Engineer: The starting design is an 82-residue minibinder against an HTH tetR-type domain-containing protein from Hyphomicrobiales.

Target: MPDLLDPERTSPRQARARQTVAILFEATAQLLERADHGAVTTNHIAERAGFSIGTLYRYFSGKSALFKAMAIHEMDRHEREICAALAGTRADRVGDIVRLAIRPTLRPFEGRPAVRRALLKAAFDSPELGLRYERMVTRISRALVEAVAAKALDAPRRPTPEAEFIMLRGVVGAIRSDVLFGGGRVGTPDFEEALVDAVSAYFTR

Starting design: SEEERERLERELREVAAEYERLTFAREDRLLAEAAARGPEALAAAEAEIDAVQDDEETRRKMTPEERELLDRMQRLEDRLDR

This is the structural model for those sequences.
């Protein structure tokens, strides 16, 4: 299943599967943003996507498997987006470089808060997703430290291993708290700036 | 119970794997037969496989084994949603 989302490894069957999976993910996102109380079913998803239920079950054993696959897809896209931005930036100030990791973390589903909430809940209830999350955050944190070291003019310090572990996990923790239990912070400039300041401090203080 | 949920999820994964195997094997056979007839036949078979179809048409094309697996998957998911 992971290879179905990799454009560099596409056979004709895999190309068809990738298209079908993408349509199922989009239908699911649309239903989650419209659902009054989260009564999204595989029958609703298949109907919205324009597929039979039999087609949906060729790719996903059920709603839980589909949400898990969406979460994995989003984590992979998120990591690639941030790491590419860090590698390609011409920014030379710690705060500007740090923001490249933080801003995309604030809006991982194109501003779909109900989708973000549903996939966050799925991620924290699954040991498999927990391990993927840990791998993703470790890679992004390493990429951030290396980008600052290579490019920043105002970074007198390299974070300790403990600081590297904490810096982005703290960001995600604050976002999770707001998304699941608050909020209104995630969409504000003040919240973004506070997160940038907190992470930047590990490089400057 | 948590133990019952885990058993149902394992069974669902097993049934889903067999359903996937059977449906793709049927498609592979159709594509191979079409390829033997030539590129126009292959293109038509690929278009038919890719076509959006309702539940009645999809079930009509299934073998009895595929239909039983599908029905079983839906029953297992209904139980897991409780």
């Amino acid at each position: 299943m992971p290879d179905l989302l990799d454009p560099e490894r596409t056979s004709p069957r895999q190309a068809r599967a990738r298209q079908t999976v993408a349509i199922l993910f989009e239908a699911t996102a649309q239903l989650l943003e419209r659902a009054d109380h989260g009564a999204v079913t595989t029958n609703h998803i298949a109907e919205r996507a324009g597929f039979s239920i039999g087609t949906l079950y060729r790719y996903f054993s059920g709603k839980s498997a589909l949400f898990k696959a969406m979460a994995i897809h989003e984590m992979d896209r998120h990591e690639r987006e941030i790491c590419a931005a860090l590698a390609g930036t011409r920014a030379d100030r710690v705060g500007d470089i740090v923001r490249l990791a933080i801003r995309p973390t604030l809006r991982p589903f194109e501003g779909r808060p109900a989708v973000r909430r549903a996939l966050l809940k799925a991620a924290f209830d699954s040991p498999e997703l927990g391990l993927r999350y840990e791998r993703m955050v470790t890679r992004i944190s390493r990429a951030l430290v290396e980008a600052v070291a290579a490019k920043a003019l105002d970074a007198p310090r390299r974070p300790t291993p403990e600081a590297e572990f904490i810096m982005l996990r703290g960001v995600v923790g604050a976002i999770r708290s707001d998304v699941l239990f608050g909020g209104g912070r995630v969409g504000t400039p003040d919240f973004e700036e506070a997160l940038v300041d907190a992470v930047s401090a590990y490089f400057t203080r | 119970s948590e133990e019952e949920r885990e058993r149902l999820e394992r069974e669902l994964r097993e049934v889903a794997a067999e359903y996937e195997r059977l449906t793709f094997a049927r498609e592979d056979r159709l594509l191979a037969e079409a390829a033997a007839r030539g590129p126009e036949a292959l293109a038509a078979a690929e278009a038919e496989i890719d076509a959006v179809q309702d539940d009645e048409e999809t079930r009509r094309k299934m073998t009895p084994e595929e239909r039983e697996l599908l029905d079983r998957m839906q029953r297992l998911e209904d139980r897991l949603d409780r």

How does it sit?

Analyst: All structures and binding changes here are computed predictions, not observations. The binder's first helix lies along target Gly54, Tyr57, Arg58 and Ser61. Binder Glu27, Asp28 and Asp50 form salt bridges with target Arg58, Arg13 and Arg16, respectively. Helix 3 meets target Ser52 and Ile53, and helix 4 reaches target Tyr57 and Lys63.

Engineer: What does p.Leu12Lys do in the binder's first helix?

Analyst: Predicted affinity is higher, making this mutant the current lead. Both side chains rest against target Ser61, so that contact doesn't explain it. Elsewhere, binder Glu27 gains a salt bridge to target Arg16 and binder Ile49 meets the same arginine, which may contribute.

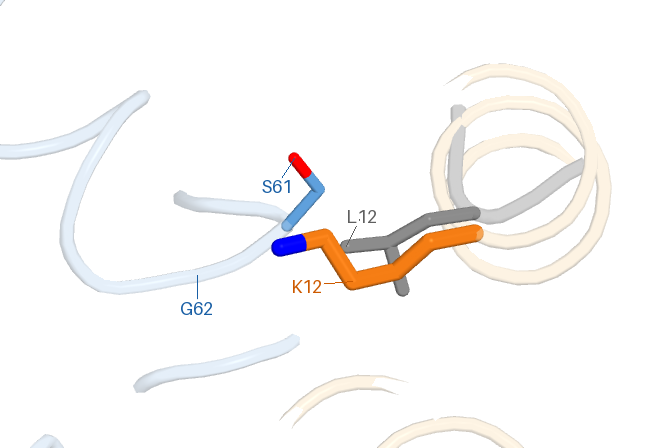
The p.Leu12Lys swap beside target Ser61 and Gly62, with the old side chain gray, the new one orange and target residues blue. These views use one predicted model apiece and draw its polar contacts as dashes; a bond that most other predictions lack is treated as absent in the text.

Engineer: And p.Phe24His in helix 1, with p.Met73Val in helix 4?

Analyst: The pair scores about level with the current lead and isn't kept. Histidine retains target Arg13 but loses phenylalanine's contacts with Arg58 and Tyr59, while valine, like methionine, touches target Tyr57. The recently gained Arg16 contacts also disappear, so lost contacts need not mean a predicted penalty.

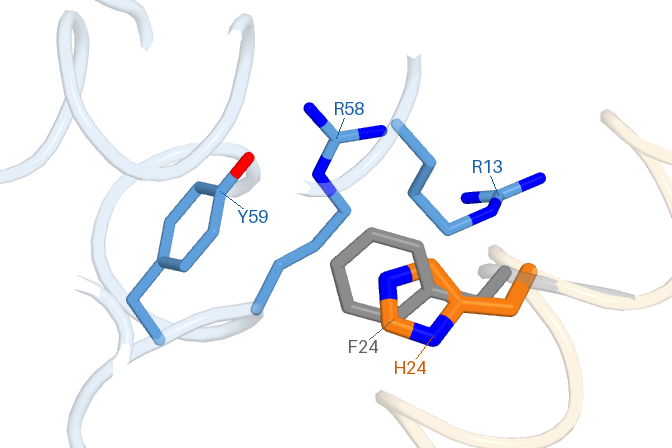
The p.Phe24His swap with target Arg13, Arg58 and Tyr59.

Engineer: What about p.Tyr19Ser in helix 1?

Analyst: It is strongly disfavored by the calculation. Tyrosine hydrogen-bonds to the backbone of target Gly54 and nestles against Gly54, Tyr57 and Arg58. Serine is probably too short to fill that space, and the mutant has no reliable placement.

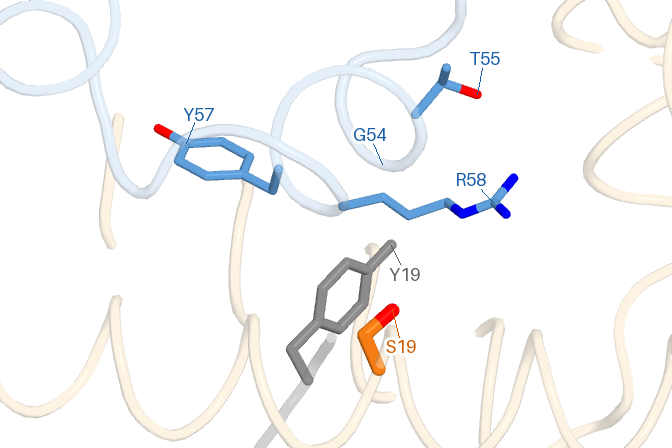
The p.Tyr19Ser swap with target Gly54, Thr55, Tyr57 and Arg58.

Engineer: Further along that helix, p.Glu27Tyr?

Analyst: Predicted affinity is far lower. Glutamate bridges target Arg16 and Arg58, whereas with tyrosine no dependable complex emerges. Putting a bulky neutral ring in place of a negative charge between arginines is a likely cause.

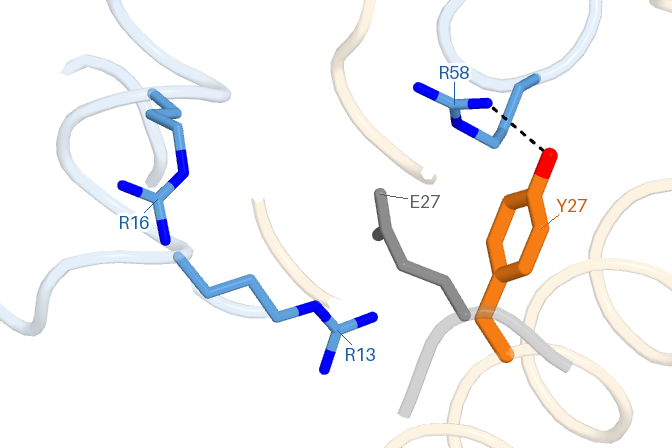
The p.Glu27Tyr swap with target Arg13, Arg16 and Arg58.

Engineer: How does p.Thr58Val fare in the binder's third helix?

Analyst: It scores above the current lead and is carried forward. Valine gives up threonine's hydrogen bond to target Ser52 but still sits against it. The similar branched shape may matter more here than the hydroxyl.

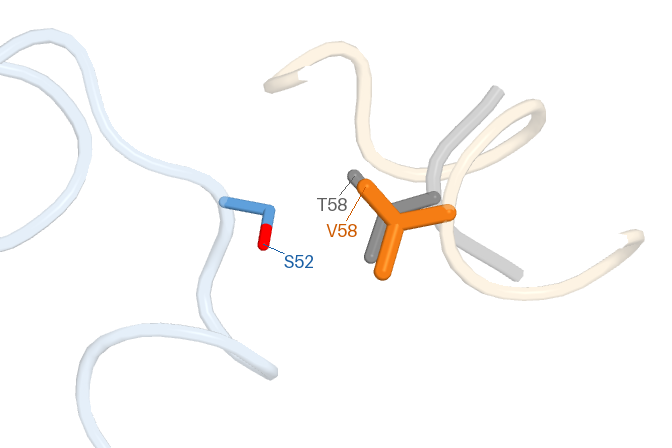
The p.Thr58Val swap beside target Ser52.

Engineer: Back in helix 1, p.Thr23Ala?

Analyst: That is predicted to be damaging, so threonine stays. Both residues touch target Arg58, though the smaller alanine plausibly covers less of it.

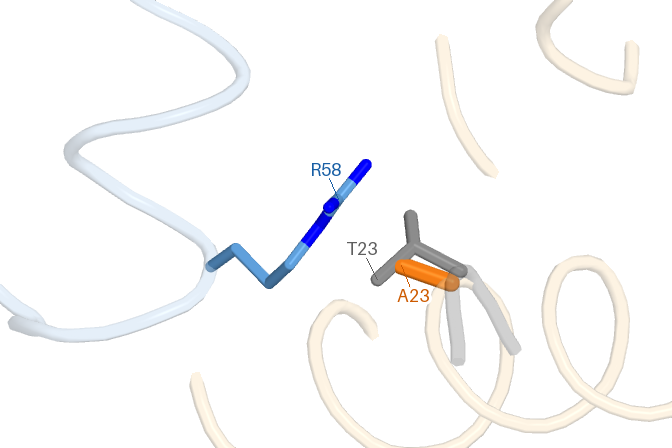
The p.Thr23Ala swap beside target Arg58.

Engineer: And p.Asp81Gln in helix 4?

Analyst: Predicted affinity is essentially unchanged, and the current lead stands. A salt bridge to target Lys63 becomes a hydrogen bond, suggesting a neutral polar partner suffices.

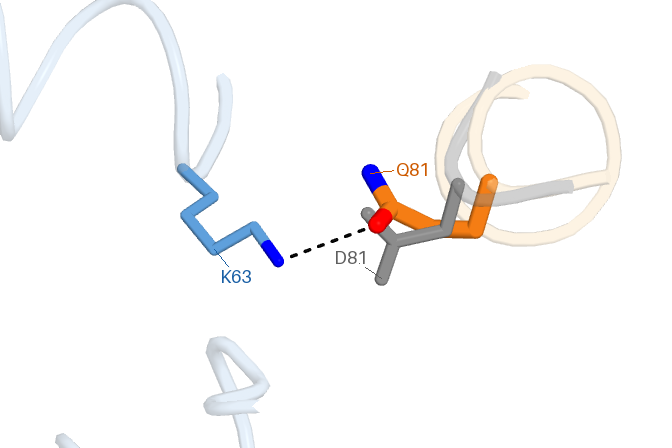
The p.Asp81Gln swap beside target Lys63.

Engineer: What happens with p.Tyr19Leu?

Analyst: The mutant scores far below the current lead and cannot be placed with confidence. Leucine is hydrophobic but lacks the ring that lies against target Tyr57 and Arg58, and its side chain cannot hydrogen-bond to Gly54. Hydrophobicity alone seems insufficient.

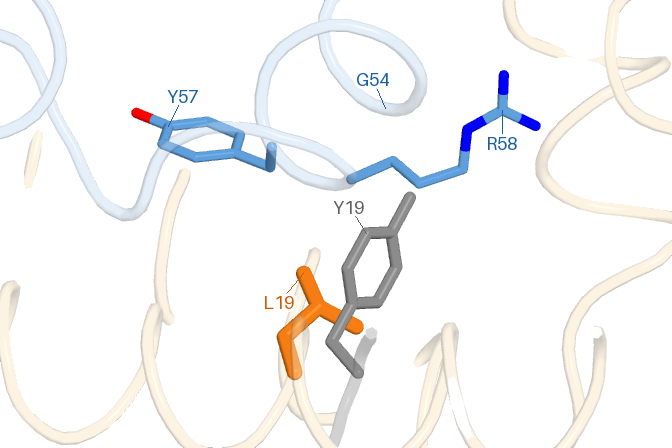
The p.Tyr19Leu swap with target Gly54, Tyr57 and Arg58.

Engineer: In helix 3, p.Asp55Tyr?

Analyst: The calculation strongly disfavors it. Aspartate sits against target Ser52 and hydrogen-bonds to the Ile53 backbone, while the mutant's binding mode is uncertain. A small carboxylate suits the exposed backbone amides where a target helix begins, and a large ring probably fits poorly.

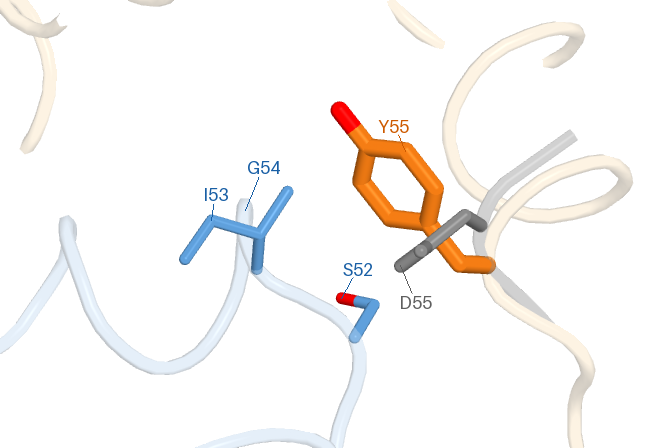
The p.Asp55Tyr mutant laid onto the earlier design's pose, with target Ser52, Ile53 and Gly54.

Engineer: How about p.Tyr19Gln?

Analyst: Predicted affinity is much lower, with no trustworthy pose. Glutamine can form hydrogen bonds, but apparently cannot reproduce tyrosine's combination of a bond to target Gly54 and a broad surface against Tyr57 and Arg58.

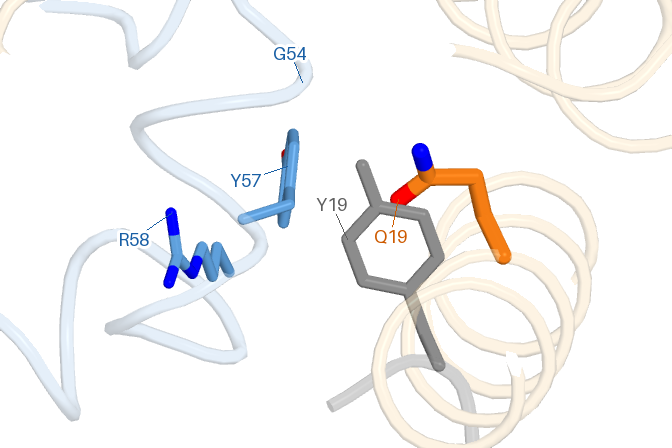
The p.Tyr19Gln swap with target Gly54, Tyr57 and Arg58.

Engineer: What of p.Glu20Gln in helix 1, with p.Ile49Glu in helix 2?

Analyst: Together they are predicted to be advantageous, and both join the current lead. Binder Glu20 only grazes target Arg58, whereas glutamine settles against it and hydrogen-bonds to the target Tyr57 backbone. Binder Ile49 has no consistent contact by this stage, while glutamate there forms a salt bridge with Arg58. The negative charge may be better placed, but neither swap can be credited alone.

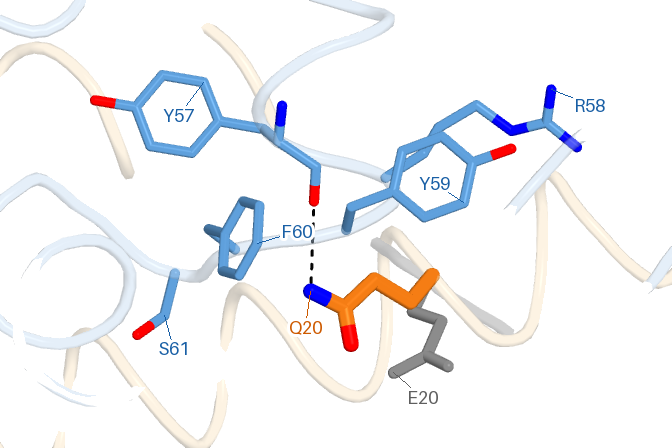
The p.Glu20Gln swap with target Tyr57 through Ser61.

Engineer: And p.Gln74Asn in helix 4?

Analyst: It scores about the same and isn't adopted. Glutamine hydrogen-bonds to target Asn43 and leans on Ile53, while the shorter asparagine only brushes those and Tyr57. A new backbone hydrogen bond from binder Phe24 to target Arg13, and contact between binder Met73 and target Ser61, may compensate.

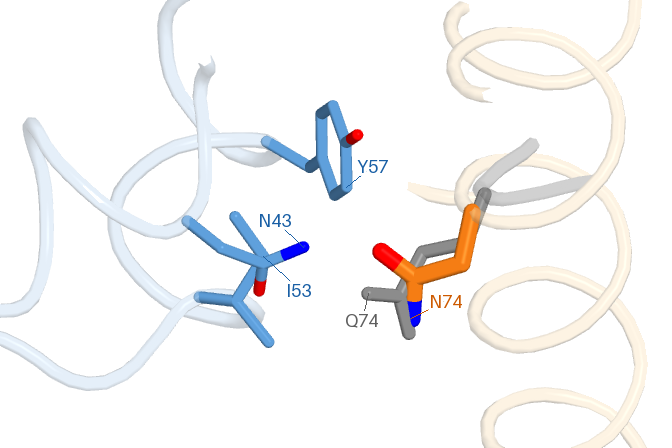
The p.Gln74Asn swap with target Asn43, Ile53 and Tyr57.

Engineer: Suppose p.Tyr19Leu comes with p.Phe24Tyr?

Analyst: That combination is predicted to be severely damaging. Leucine loses the bond to target Gly54 and merely skims Tyr57. Binder Tyr24 trades phenylalanine's packing for a hydrogen bond to the target Arg58 backbone. Binder Glu49 gains a salt bridge to target Arg13, but binder Thr23 loses its hydrogen bond to target Arg58, Glu27 its bridge to target Arg16, and Leu70 its contact with target Gly54. Leucine is the likely cause, given its effect alone.

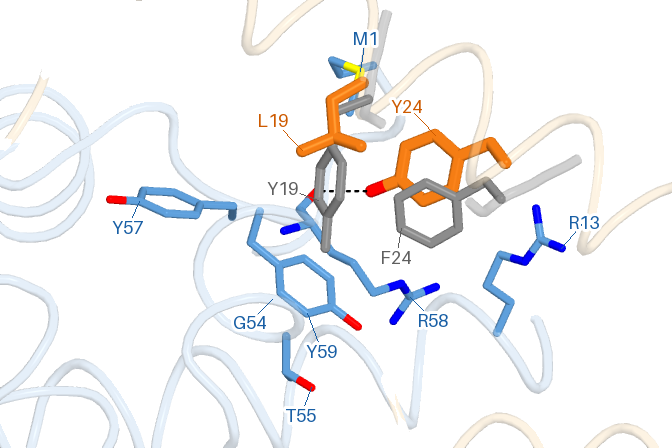
The p.Phe24Tyr and p.Tyr19Leu swaps with target residues including Arg13, Gly54, Tyr57 and Arg58.

Engineer: In the loop before helix 3, p.Asp54His?

Analyst: The calculation is indifferent, so aspartate stays. Either residue scarcely reaches target Ser52, which suggests a peripheral position.

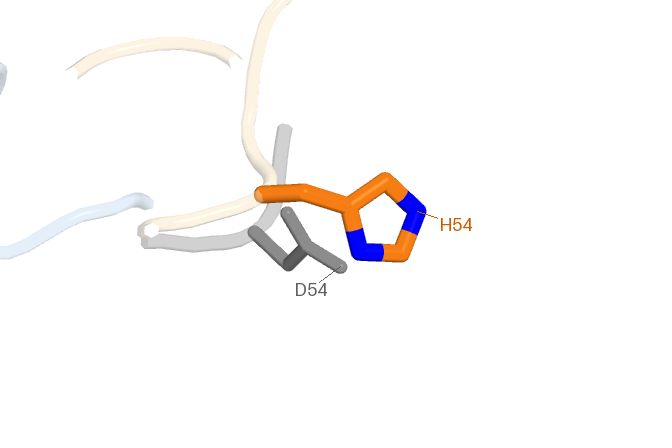
The p.Asp54His swap, with no target residue close enough to draw.

Engineer: What about p.Leu42Asp in helix 2, plus p.Gln74Tyr?

Analyst: This mutant scores below the current lead. Aspartate loses leucine's faint contact with target Arg9. Tyrosine keeps the hydrogen bond to target Asn43 but lies against that residue instead of Ile53. The shift might be costly, as might aspartate's low helix propensity, and the two cannot be separated here.

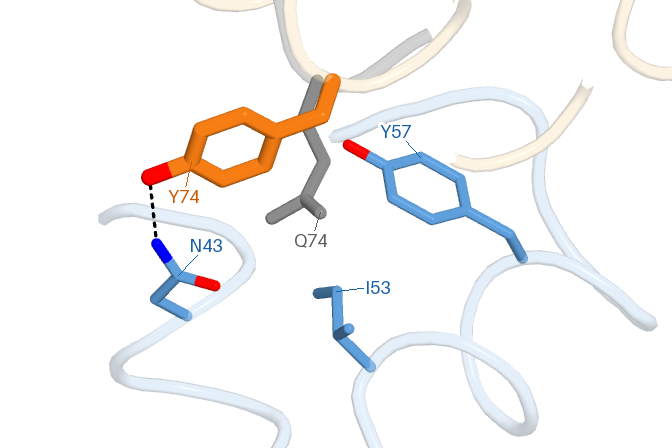
The p.Gln74Tyr swap with target Asn43, Ile53 and Tyr57.

Engineer: And p.Glu46Trp in helix 2?

Analyst: It is predicted to be tolerated, without a gain, and isn't kept. Glutamate hardly meets target Pro12 and Arg16, whereas tryptophan spreads across both and Arg13. Binder Thr23 loses its hydrogen bond to target Arg58, perhaps offsetting the added surface.

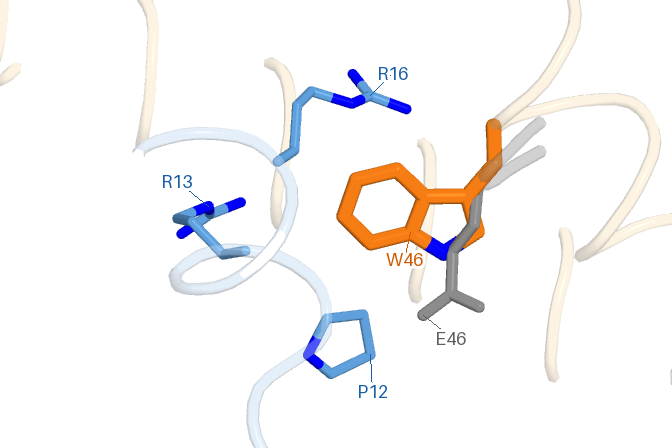
The p.Glu46Trp swap with target Pro12, Arg13 and Arg16.

Engineer: Which design comes out best overall?

Analyst: The one carrying p.Leu12Lys, p.Glu20Gln, p.Ile49Glu and p.Thr58Val. It scores far above the start, and its interface is predicted with confidence.

Final design: SEEERERLEREKREVAAEYQRLTFAREDRLLAEAAARGPEALAAAEAEEDAVQDDEEVRRKMTPEERELLDRMQRLEDRLDR

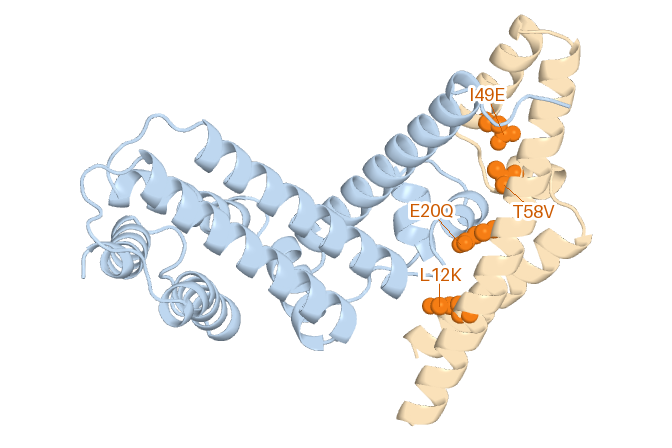
The whole final complex, with the target pale blue, the binder pale orange and side chains that differ from the start as orange spheres.

Engineer: So what does this target want from a binder?

Analyst: The predictions favor tyrosine at binder position 19, bonded to the target Gly54 backbone and lying against Tyr57 and Arg58. They also favor binder Glu27 between target Arg16 and Arg58, and the compact binder Asp55 at the target Ile53 backbone. Around target Arg58, they prefer binder Thr23 to alanine, and Gln20 with Glu49 as a pair. Binder Lys12 is favored beside target Ser61, and the nonpolar binder Val58 against target Ser52.

Binder positions 24, 46, 54, 73 and 81 appear more forgiving, as does asparagine at 74, and extra contact alone does not ensure higher predicted affinity. The calculations argue most strongly against serine, leucine or glutamine at 19 and tyrosine in place of the acids at 27 or 55, and also against combining Asp42 with Tyr74.